The target was an (S)-ureidoglycine aminohydrolase cupin domain-containing protein from Pseudomonadota.

Target sequence: MLPALLNQTAPELQPWGTPEDIGAETLEGPIAVAGLLVLGTPETAISAGYYSATRGRYRVVYPFHEHATVLEGRVTITATATGRSVTYGPGDSWVITRGEELIWSIETDIVRKFYFATTGDL

Starting nanobody, numbered sequentially along the chain: QVQLVESGGGLVQPGGSLRLSCVASGFTIRYYVMNWFRQAPGKEREFVAGVRHDGSTTYYADSVKGRFTVSRDDAKNTVYLQMNSLKPEDTGVYYCKRYYLGGPEGLWGQGTQVTVSS

Backbone model:
Amino acid sequence: MLPALLNQTAPELQPWGTPEDIGAETLEGPIAVAGLLVLGTPETAISAGYYSATRGRYRVVYPFHEHATVLEGRVTITATATGRSVTYGPGDSWVITRGEELIWSIETDIVRKFYFATTGDL
Amino acid sequence: QVQLVESGGGLVQPGGSLRLSCVASGFTIRYYVMNWFRQAPGKEREFVAGVRHDGSTTYYADSVKGRFTVSRDDAKNTVYLQMNSLKPEDTGVYYCKRYYLGGPEGLWGQGTQVTVSS
């Protein structure tokens, strides 16, 4: 059991650099990203962890299916294919599927999420 | 297992051409940014070329613009680097890299040696 509780002290996240360092594209920055895997590795089909990004905007294409819950801050995620835009705050969740292209607009100094991801077929 | 395997390196004279291949297994490259890097002896690994997941945009280091072309064939799960007008300064080990949205390390191939000399 790997809990992620709202309003709990988050684990220390590791600096991951910029959106470009994880395969995304900064649109308005600078943006610092950080994370911590608590299940799996980059080579496993299933993974879970924490992720944070600082204020700004970036474009990303998801190479995996993801369920995530926002723990802190606020992000607006826009699907580029449809223009649909949803704003997420603490306790809100999404499912993003592999191949979706999205714009993340981080509206607070930082946004932090807990996520579960799979590279497998649905 | 997830891996990248580069091939097509070799010894070539200045002005010659080579075509490198990077074949992926255990995952599909379709959803990933794929880049080429190179490393000369005693130097740090440097960016050479990259291609977006949909092939819409390619990027090149200034030192290779107009001479190198990166491409992808998602059906063959392969990224290519066409290298023309090769110079001795292009000598090095060429690596392909898959970026991973869940961390900065990414996945690297083992590399293929390119040697440009008379």

All structures and binding outcomes here came from computed models of the complex rather than from measurements.

## Round 1: L101->I

In the binder's CDR3, L101 lay against target I22, V60, Y62, P63 and F64. With L101->I, predicted binding was essentially unchanged, and the starting design remained the template. Isoleucine reached the same residues and added a backbone-to-backbone hydrogen bond with target I22. This largely hydrophobic patch apparently accepted either aliphatic side chain of that size.

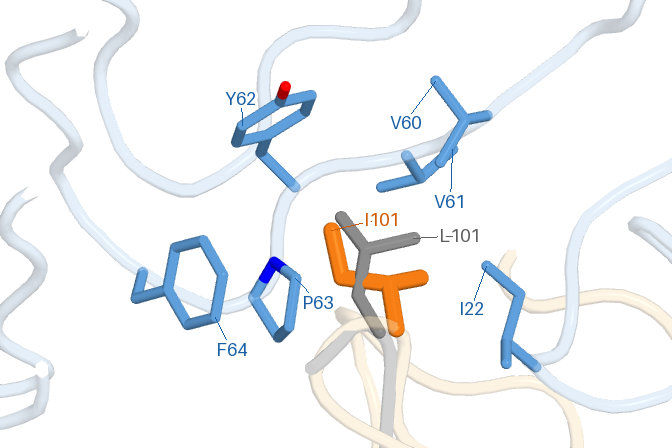
L101->I among target I22, V60, Y62, P63 and F64, with the old side chain gray, the new one orange and target residues blue. In every panel, a dashed line is a polar contact in that particular model; the text follows the consensus of the predictions, so the two can differ.

## Round 2: P104->V

P104->V replaced the CDR3 proline resting on target W16. Computed binding went down sharply, and proline stayed. The variant could not be placed reliably on the target, so there were no contacts to read. Proline may have supplied both a ring to lie against the indole and a restraint on the loop.

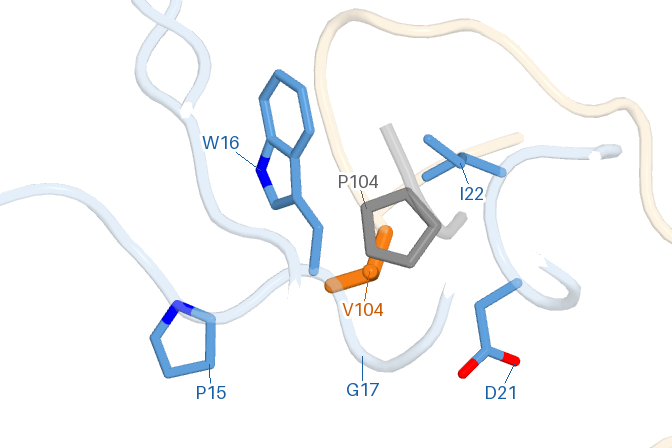
P104->V near target P15, W16, G17, D21 and I22.

## Round 3: Y31->W/L101->V

Y31->W/L101->V enlarged a CDR1 residue touching target P63, R98 and G99 and shortened the leucine in the hydrophobic patch. The pair was predicted to bind worse and was dropped. Tryptophan kept the tyrosine's partners, whereas valine no longer reached target I22 or Y62. That shorter reach was the likelier cause, although this round did not separate the edits.

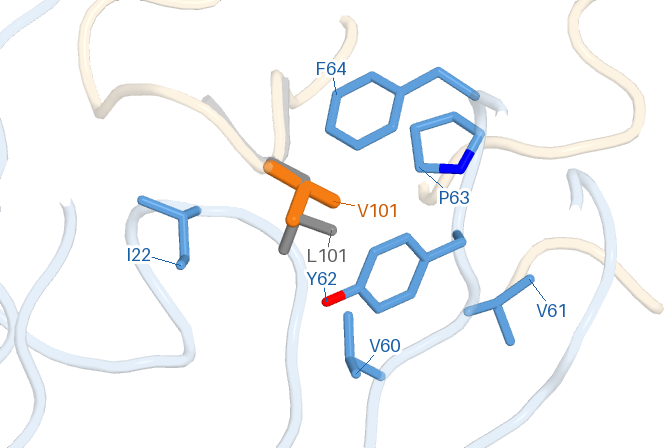
L101->V with target I22, V60, Y62, P63 and F64.

## Round 4: G102->R

G102->R put a long, charged side chain on a CDR3 position that had only grazed target W16, L37, F64 and Y115. Predicted binding was stronger, and this became the template. The arginine lay along target P42, F64 and Y115 and formed a salt bridge with E66. Filling space and pairing charges probably outweighed the nearby positive charge of target K113.

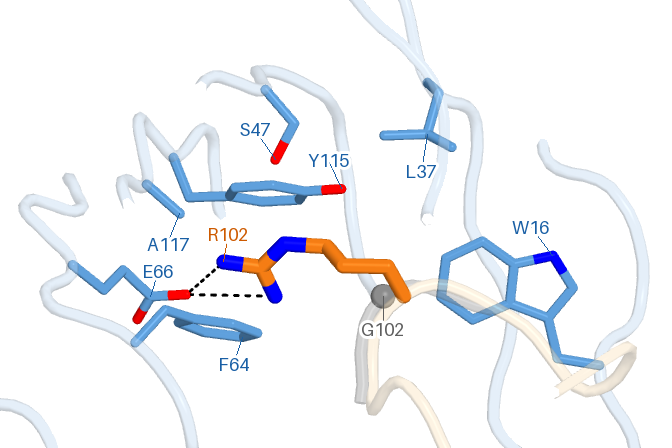
G102->R amid target W16, L37, F64, E66 and Y115.

## Round 5: R102->I

R102->I exchanged that arginine, with its packing and its bridge to target E66, for a purely hydrophobic residue. The edit was predicted to impair binding, so arginine was retained. Isoleucine still touched target P42, F64 and Y115 but could form no salt bridge, suggesting that arginine's polar tip contributed beyond simple packing.

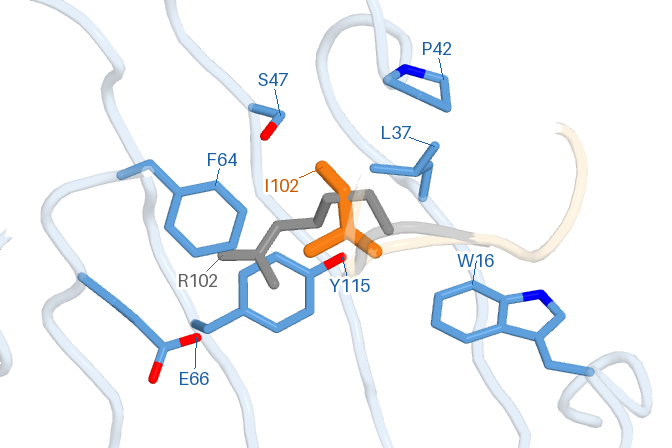
R102->I beside target P42, F64, E66 and Y115.

## Round 6: H53->W/Y100->R

In the template, H53 of CDR2 touched target V61, while Y100 of CDR3 leaned on target P42 and E43 and hydrogen-bonded to the latter. H53->W/Y100->R made predicted binding far weaker and was discarded. No dependable pose emerged, leaving it unclear whether the bulkier ring, the added charge or both were responsible.

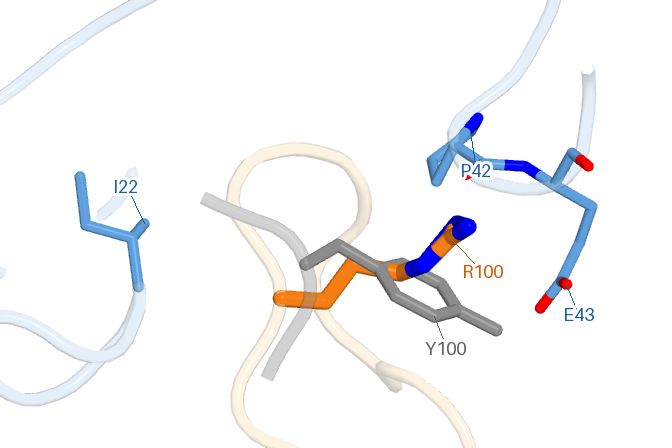
Y100->R, with the variant laid onto the earlier design's pose, near target I22, P42 and E43.

## Round 7: Y99->P/Y100->S

Y99->P/Y100->S removed adjacent CDR3 rings, the first lying on target D21, I22 and G23 and the second on P42 and E43. Computed binding went up, and both edits entered the template. Proline touched just target G23, serine made only glancing contact, and binder R52 lost its salt bridge to target E101. These losses did not explain the gain. Proline may have favored a useful loop shape, but neither edit could be credited alone.

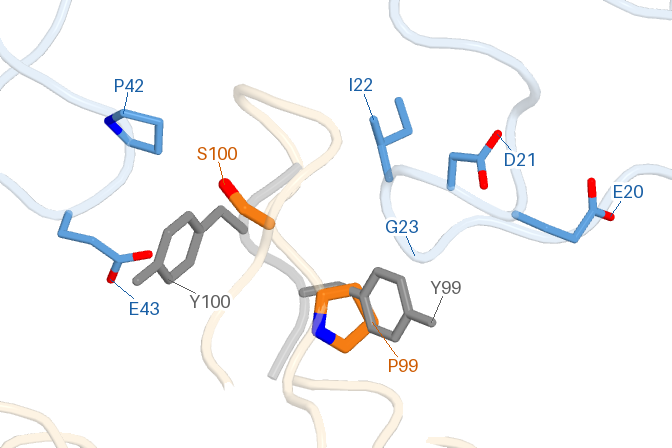
Y99->P/Y100->S alongside target D21, I22, G23, P42 and E43.

## Round 8: V33->S/S100->V

V33 in CDR1 only brushed target G23, and binder S100 was similarly loose against target I22, P42 and E43. With V33->S/S100->V, predicted binding was greatly reduced, and the template stood. The new valine met target P42, while serine 33 held no stable contact. Such small contact changes hardly accounted for the loss, which may have arisen in the binder's own structure.

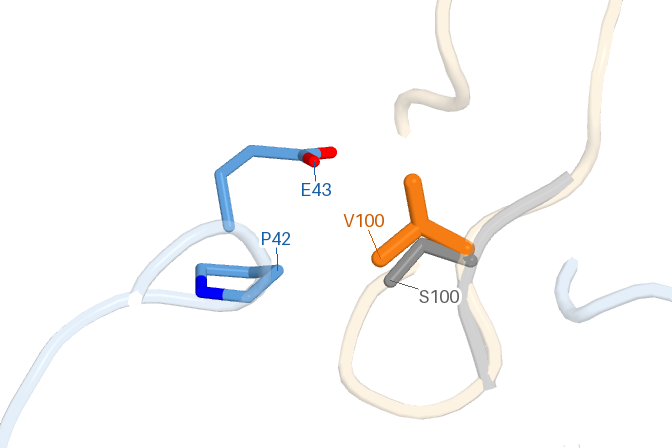
S100->V next to target P42 and E43.

## Round 9: Y32->V/S100->I

Y32->V/S100->I shrank a CDR1 residue resting on target P63 and enlarged the loosely engaged serine. This variant was predicted to bind far worse and was set aside. Isoleucine reached target P42, but valine 32 made no lasting contact, and binder Y31 came away from target P63, R98 and G99. New contacts through binder F47 and R52 did not compensate. Disengagement of CDR1 was a plausible cause, though a branched residue at 100 might also have hurt.

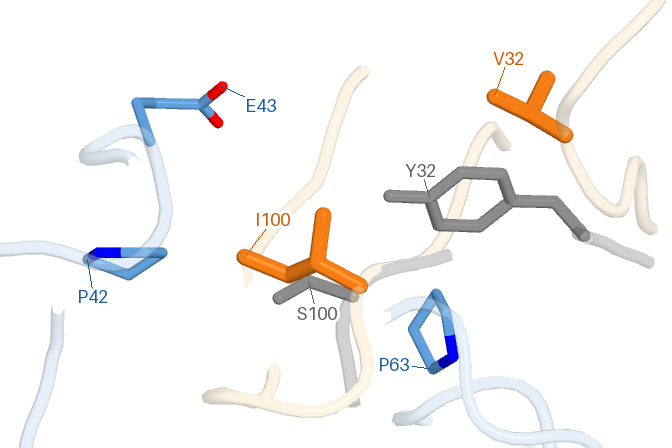
Y32->V/S100->I with target P42, E43 and P63.

## Round 10: Y31->Q

Y31->Q put a flexible amide in place of the CDR1 ring lying on target P63, R98 and G99. Predicted binding was weaker, so the template kept tyrosine. Glutamine found no steady partner, and binder Y32 lost target P63. Although binder F47, R52 and K97 gained contacts, this template seemed to depend on aromatic packing from CDR1.

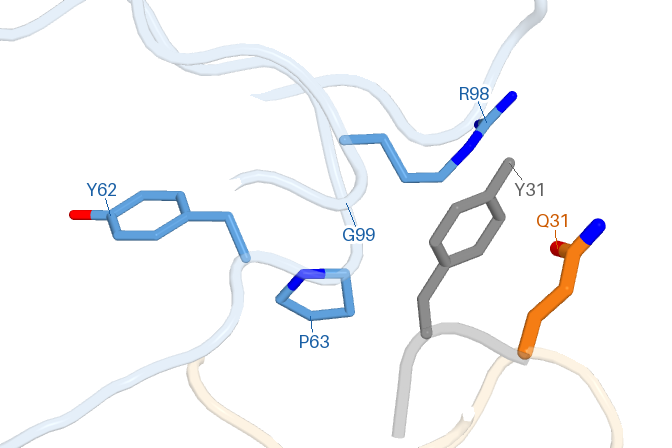
Y31->Q near target Y62, P63, R98 and G99.

## Round 11: L101->W

L101->W introduced a much larger side chain where leucine met target I22, V60, Y62, P63 and F64. Computed binding fell steeply, and leucine stayed. Tryptophan kept those partners except Y62, and binder R52 switched its salt bridge from target E25 to target E101. The indole was probably too bulky to fit without shifting the surrounding interface.

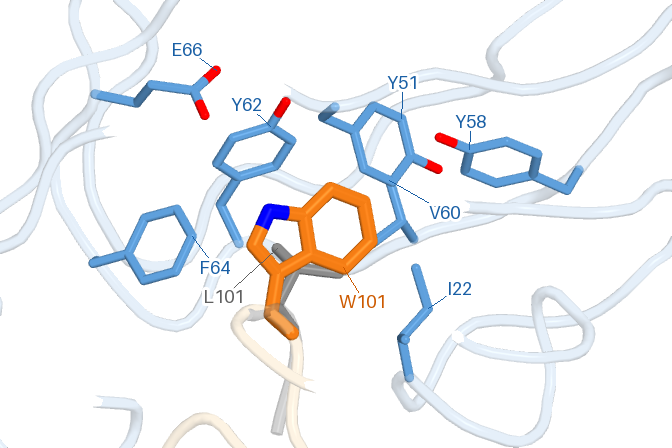
L101->W among target I22, Y51, Y58, V60, Y62 and F64.

## Round 12: Y31->W

Y31->W, now on its own, enlarged the ring against target P63, R98 and G99. Predicted binding was about the same, and the edit was not adopted. Tryptophan preserved those contacts, while binder R52 regained its bridge to target E101. Either aromatic seemed adequate, which pointed further toward L101->V as the liability in round 3, albeit on a different template.

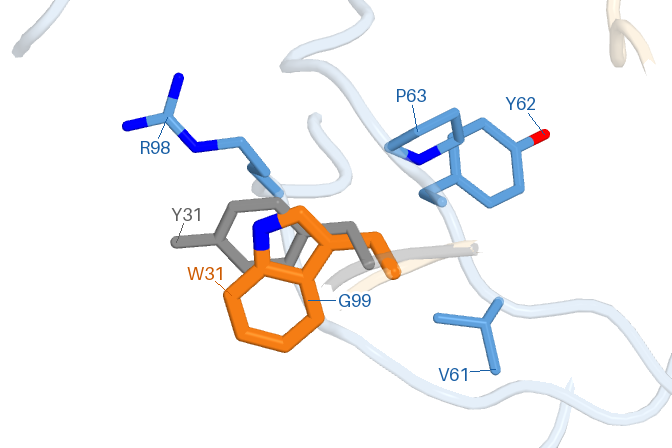
Y31->W beside target P63, R98 and G99.

## Round 13: Y59->R/P99->F

Y59 in CDR2 touched and hydrogen-bonded to target E25, and binder P99 sat on target G23. Y59->R/P99->F left computed binding roughly level, and the template was kept. Arginine made no persistent contact despite its complementary charge. Phenylalanine covered target D21, I22 and G23, and binder L101 gained a backbone hydrogen bond with I22. A gain at one site may have offset a loss at the other.

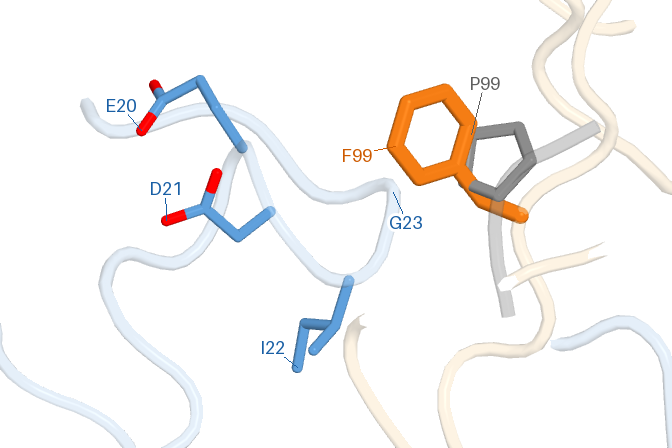
P99->F along target E20, D21, I22 and G23.

## Round 14: L101->Y

L101->Y placed a phenol where leucine spanned the hydrophobic patch between target I22 and F64. It was predicted to impair binding and was not kept. Tyrosine touched target I22, G23 and P63 and hydrogen-bonded to the G23 backbone, but lost V60, Y62 and F64. The polar bond apparently could not replace leucine's close nonpolar fit.

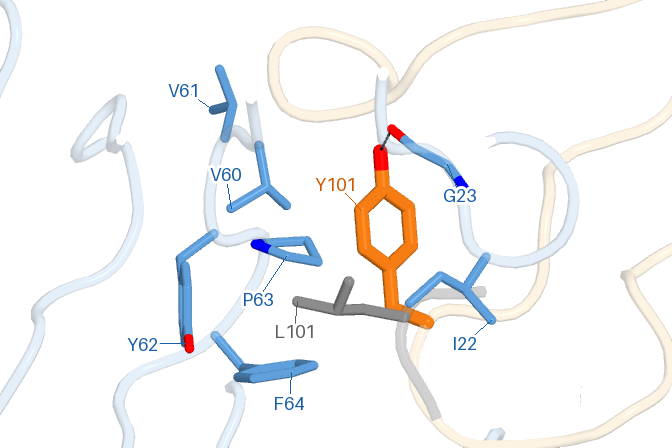
L101->Y with target I22, G23, V60, Y62, P63 and F64.

## Round 15: H53->P

H53->P changed the CDR2 residue lying against target V61. Predicted binding was improved, and the variant became the template. Proline kept that contact, binder R52 gained packing on target V61 and a salt bridge to target E101, and framework F47 met target E20. Meanwhile, binder Y31 lost target P63 and G99. A stiffer CDR2 may have settled the binder into a pose that relied less on CDR1.

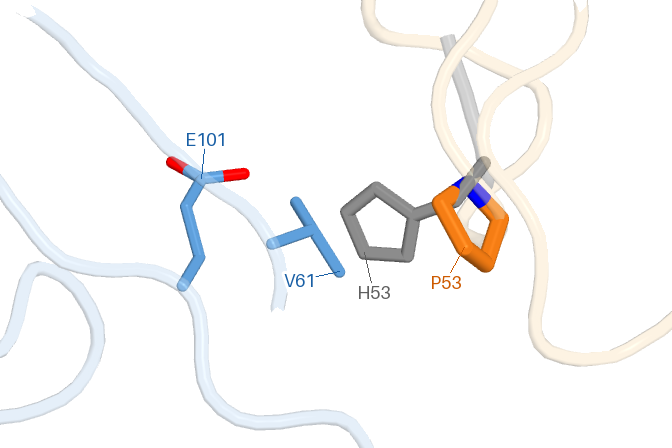
H53->P near target V61 and E101.

## Round 16: P99->H

P99->H replaced a CDR3 proline that by now touched both target I22 and G23. Computed binding went down, and proline was retained. Histidine lay on target D21, I22 and G23 and hydrogen-bonded to the E20 and D21 backbone. Binder Y31 recovered its earlier contacts, but F47 lost target E20, R52 lost target V61, and Y59 lost its bond to the target G23 backbone. The local gains seemed to come at the expense of the wider fit.

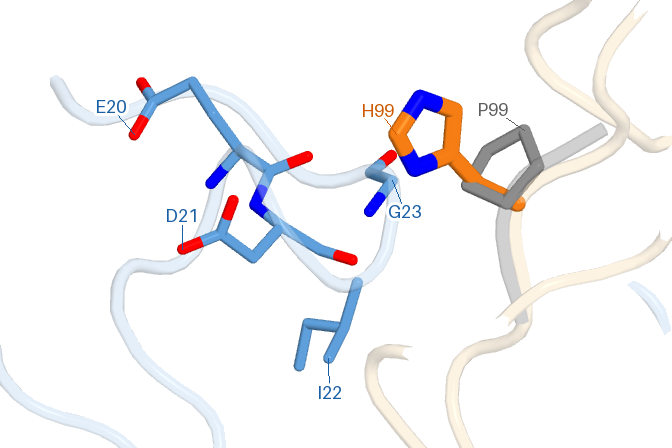
P99->H against target E20, D21, I22 and G23.

## Round 17: Y31->Q

Y31->Q was tried again, on a template whose tyrosine rested only on target R98. The variant was predicted to bind better and became the template. Glutamine scarcely reached R98, binder Y32 lost target P63, and binder R52 lost its bridge to target E101, so the contacts offered no explanation for the gain. The reversal from round 10 suggested that H53->P, the only difference between the templates, had made the ring dispensable.

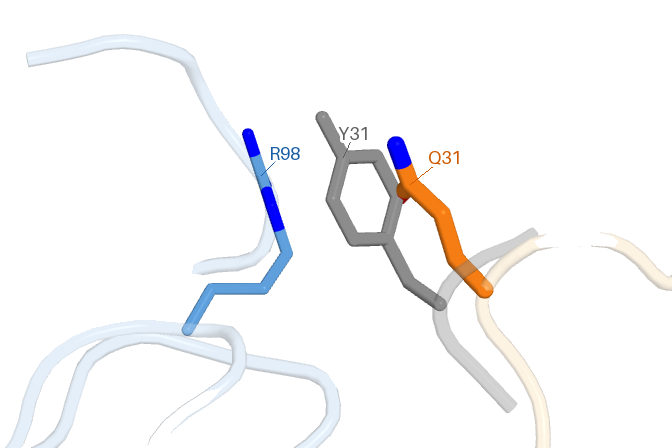
Y31->Q beside target R98.

## Round 18: V33->S

V33->S alone altered a CDR1 residue in only faint contact with target G23 and V61. Predicted binding was much weaker, and valine stayed. Serine still skimmed G23, but binder Y59 lost its hydrogen bond to that backbone and its packing on target A24, even as binder R52 regained target E101. Valine probably supported neighboring binder residues, and its removal could also have accounted for round 8.

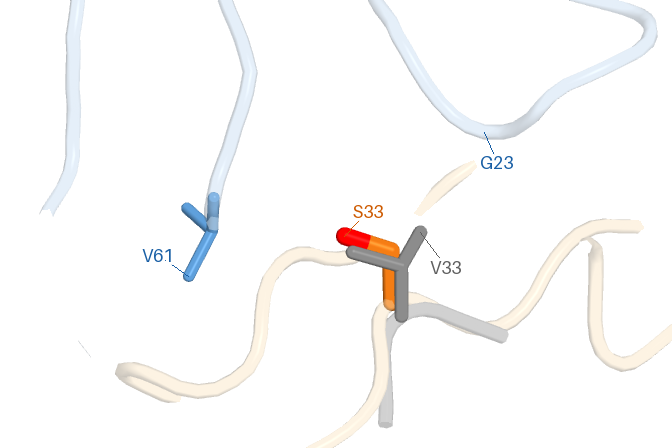
V33->S near target G23 and V61.

## Round 19: P104->M

P104->M substituted a long, flexible side chain for the proline on target W16. Computed binding dropped a long way, and the edit was rejected. Methionine hardly met W16, binder P53 lost target V61, and binder Y59 lost target G23 and A24. Instead, binder N35 reached target E20, and binder F37 met E20 and D21. This looked like a shifted pose, consistent with proline holding CDR3 in register.

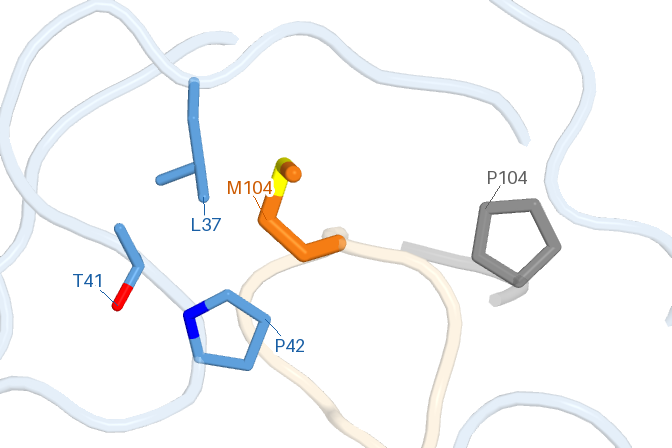
P104->M, with the old binder laid onto the new pose, near target L37, T41 and P42.

## The resulting design

The best design was the template from round 17, carrying Y31->Q/H53->P/Y99->P/S100 in place of tyrosine, together with G102->R. It was predicted to bind far better than the starting nanobody, with a confidently modelled interface.

Final sequence: QVQLVESGGGLVQPGGSLRLSCVASGFTIRQYVMNWFRQAPGKEREFVAGVRPDGSTTYYADSVKGRFTVSRDDAKNTVYLQMNSLKPEDTGVYYCKRPSLRGPEGLWGQGTQVTVSS

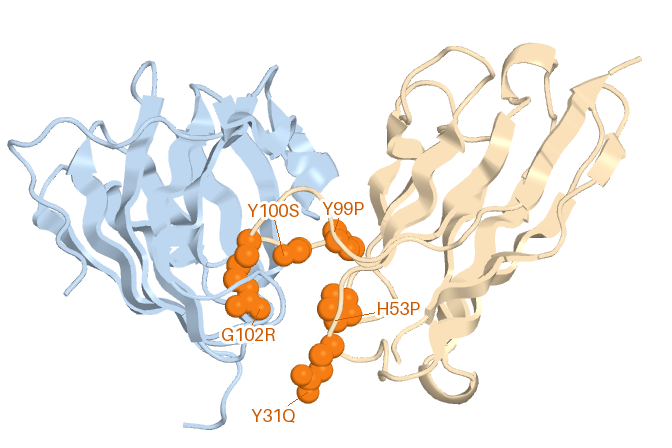
The whole final complex, with the target pale blue, the binder pale orange and side chains that differ from the start as orange spheres.

## What the predictions favored

In CDR3, the predictions favored a medium-sized aliphatic residue at 101, leucine or isoleucine, against target I22, V60, Y62, P63 and F64, along with proline at 104 on target W16. Position 102 did best with arginine, which combined packing with polar bonds. Its partners varied: it first bridged to target E66, but in the final model it hydrogen-bonded to target S47 and the backbone of T41, P42 and T44.

Around this core, binder R52 paired with target E25, P53 lay on target V61, and F47, Y59, K97 and P99 lined the target stretch from E20 to E25. Proline at 99 and serine at 100 were favored as a pair. Position 31 depended on context, preferring an aromatic alongside binder H53 but glutamine over tyrosine alongside P53.

The models argued against aromatics at binder position 101, and probably the shorter valine too, as well as against trading R102 for a purely hydrophobic residue or replacing P104. They also disfavored serine in place of V33, even though that valine made little contact with the target.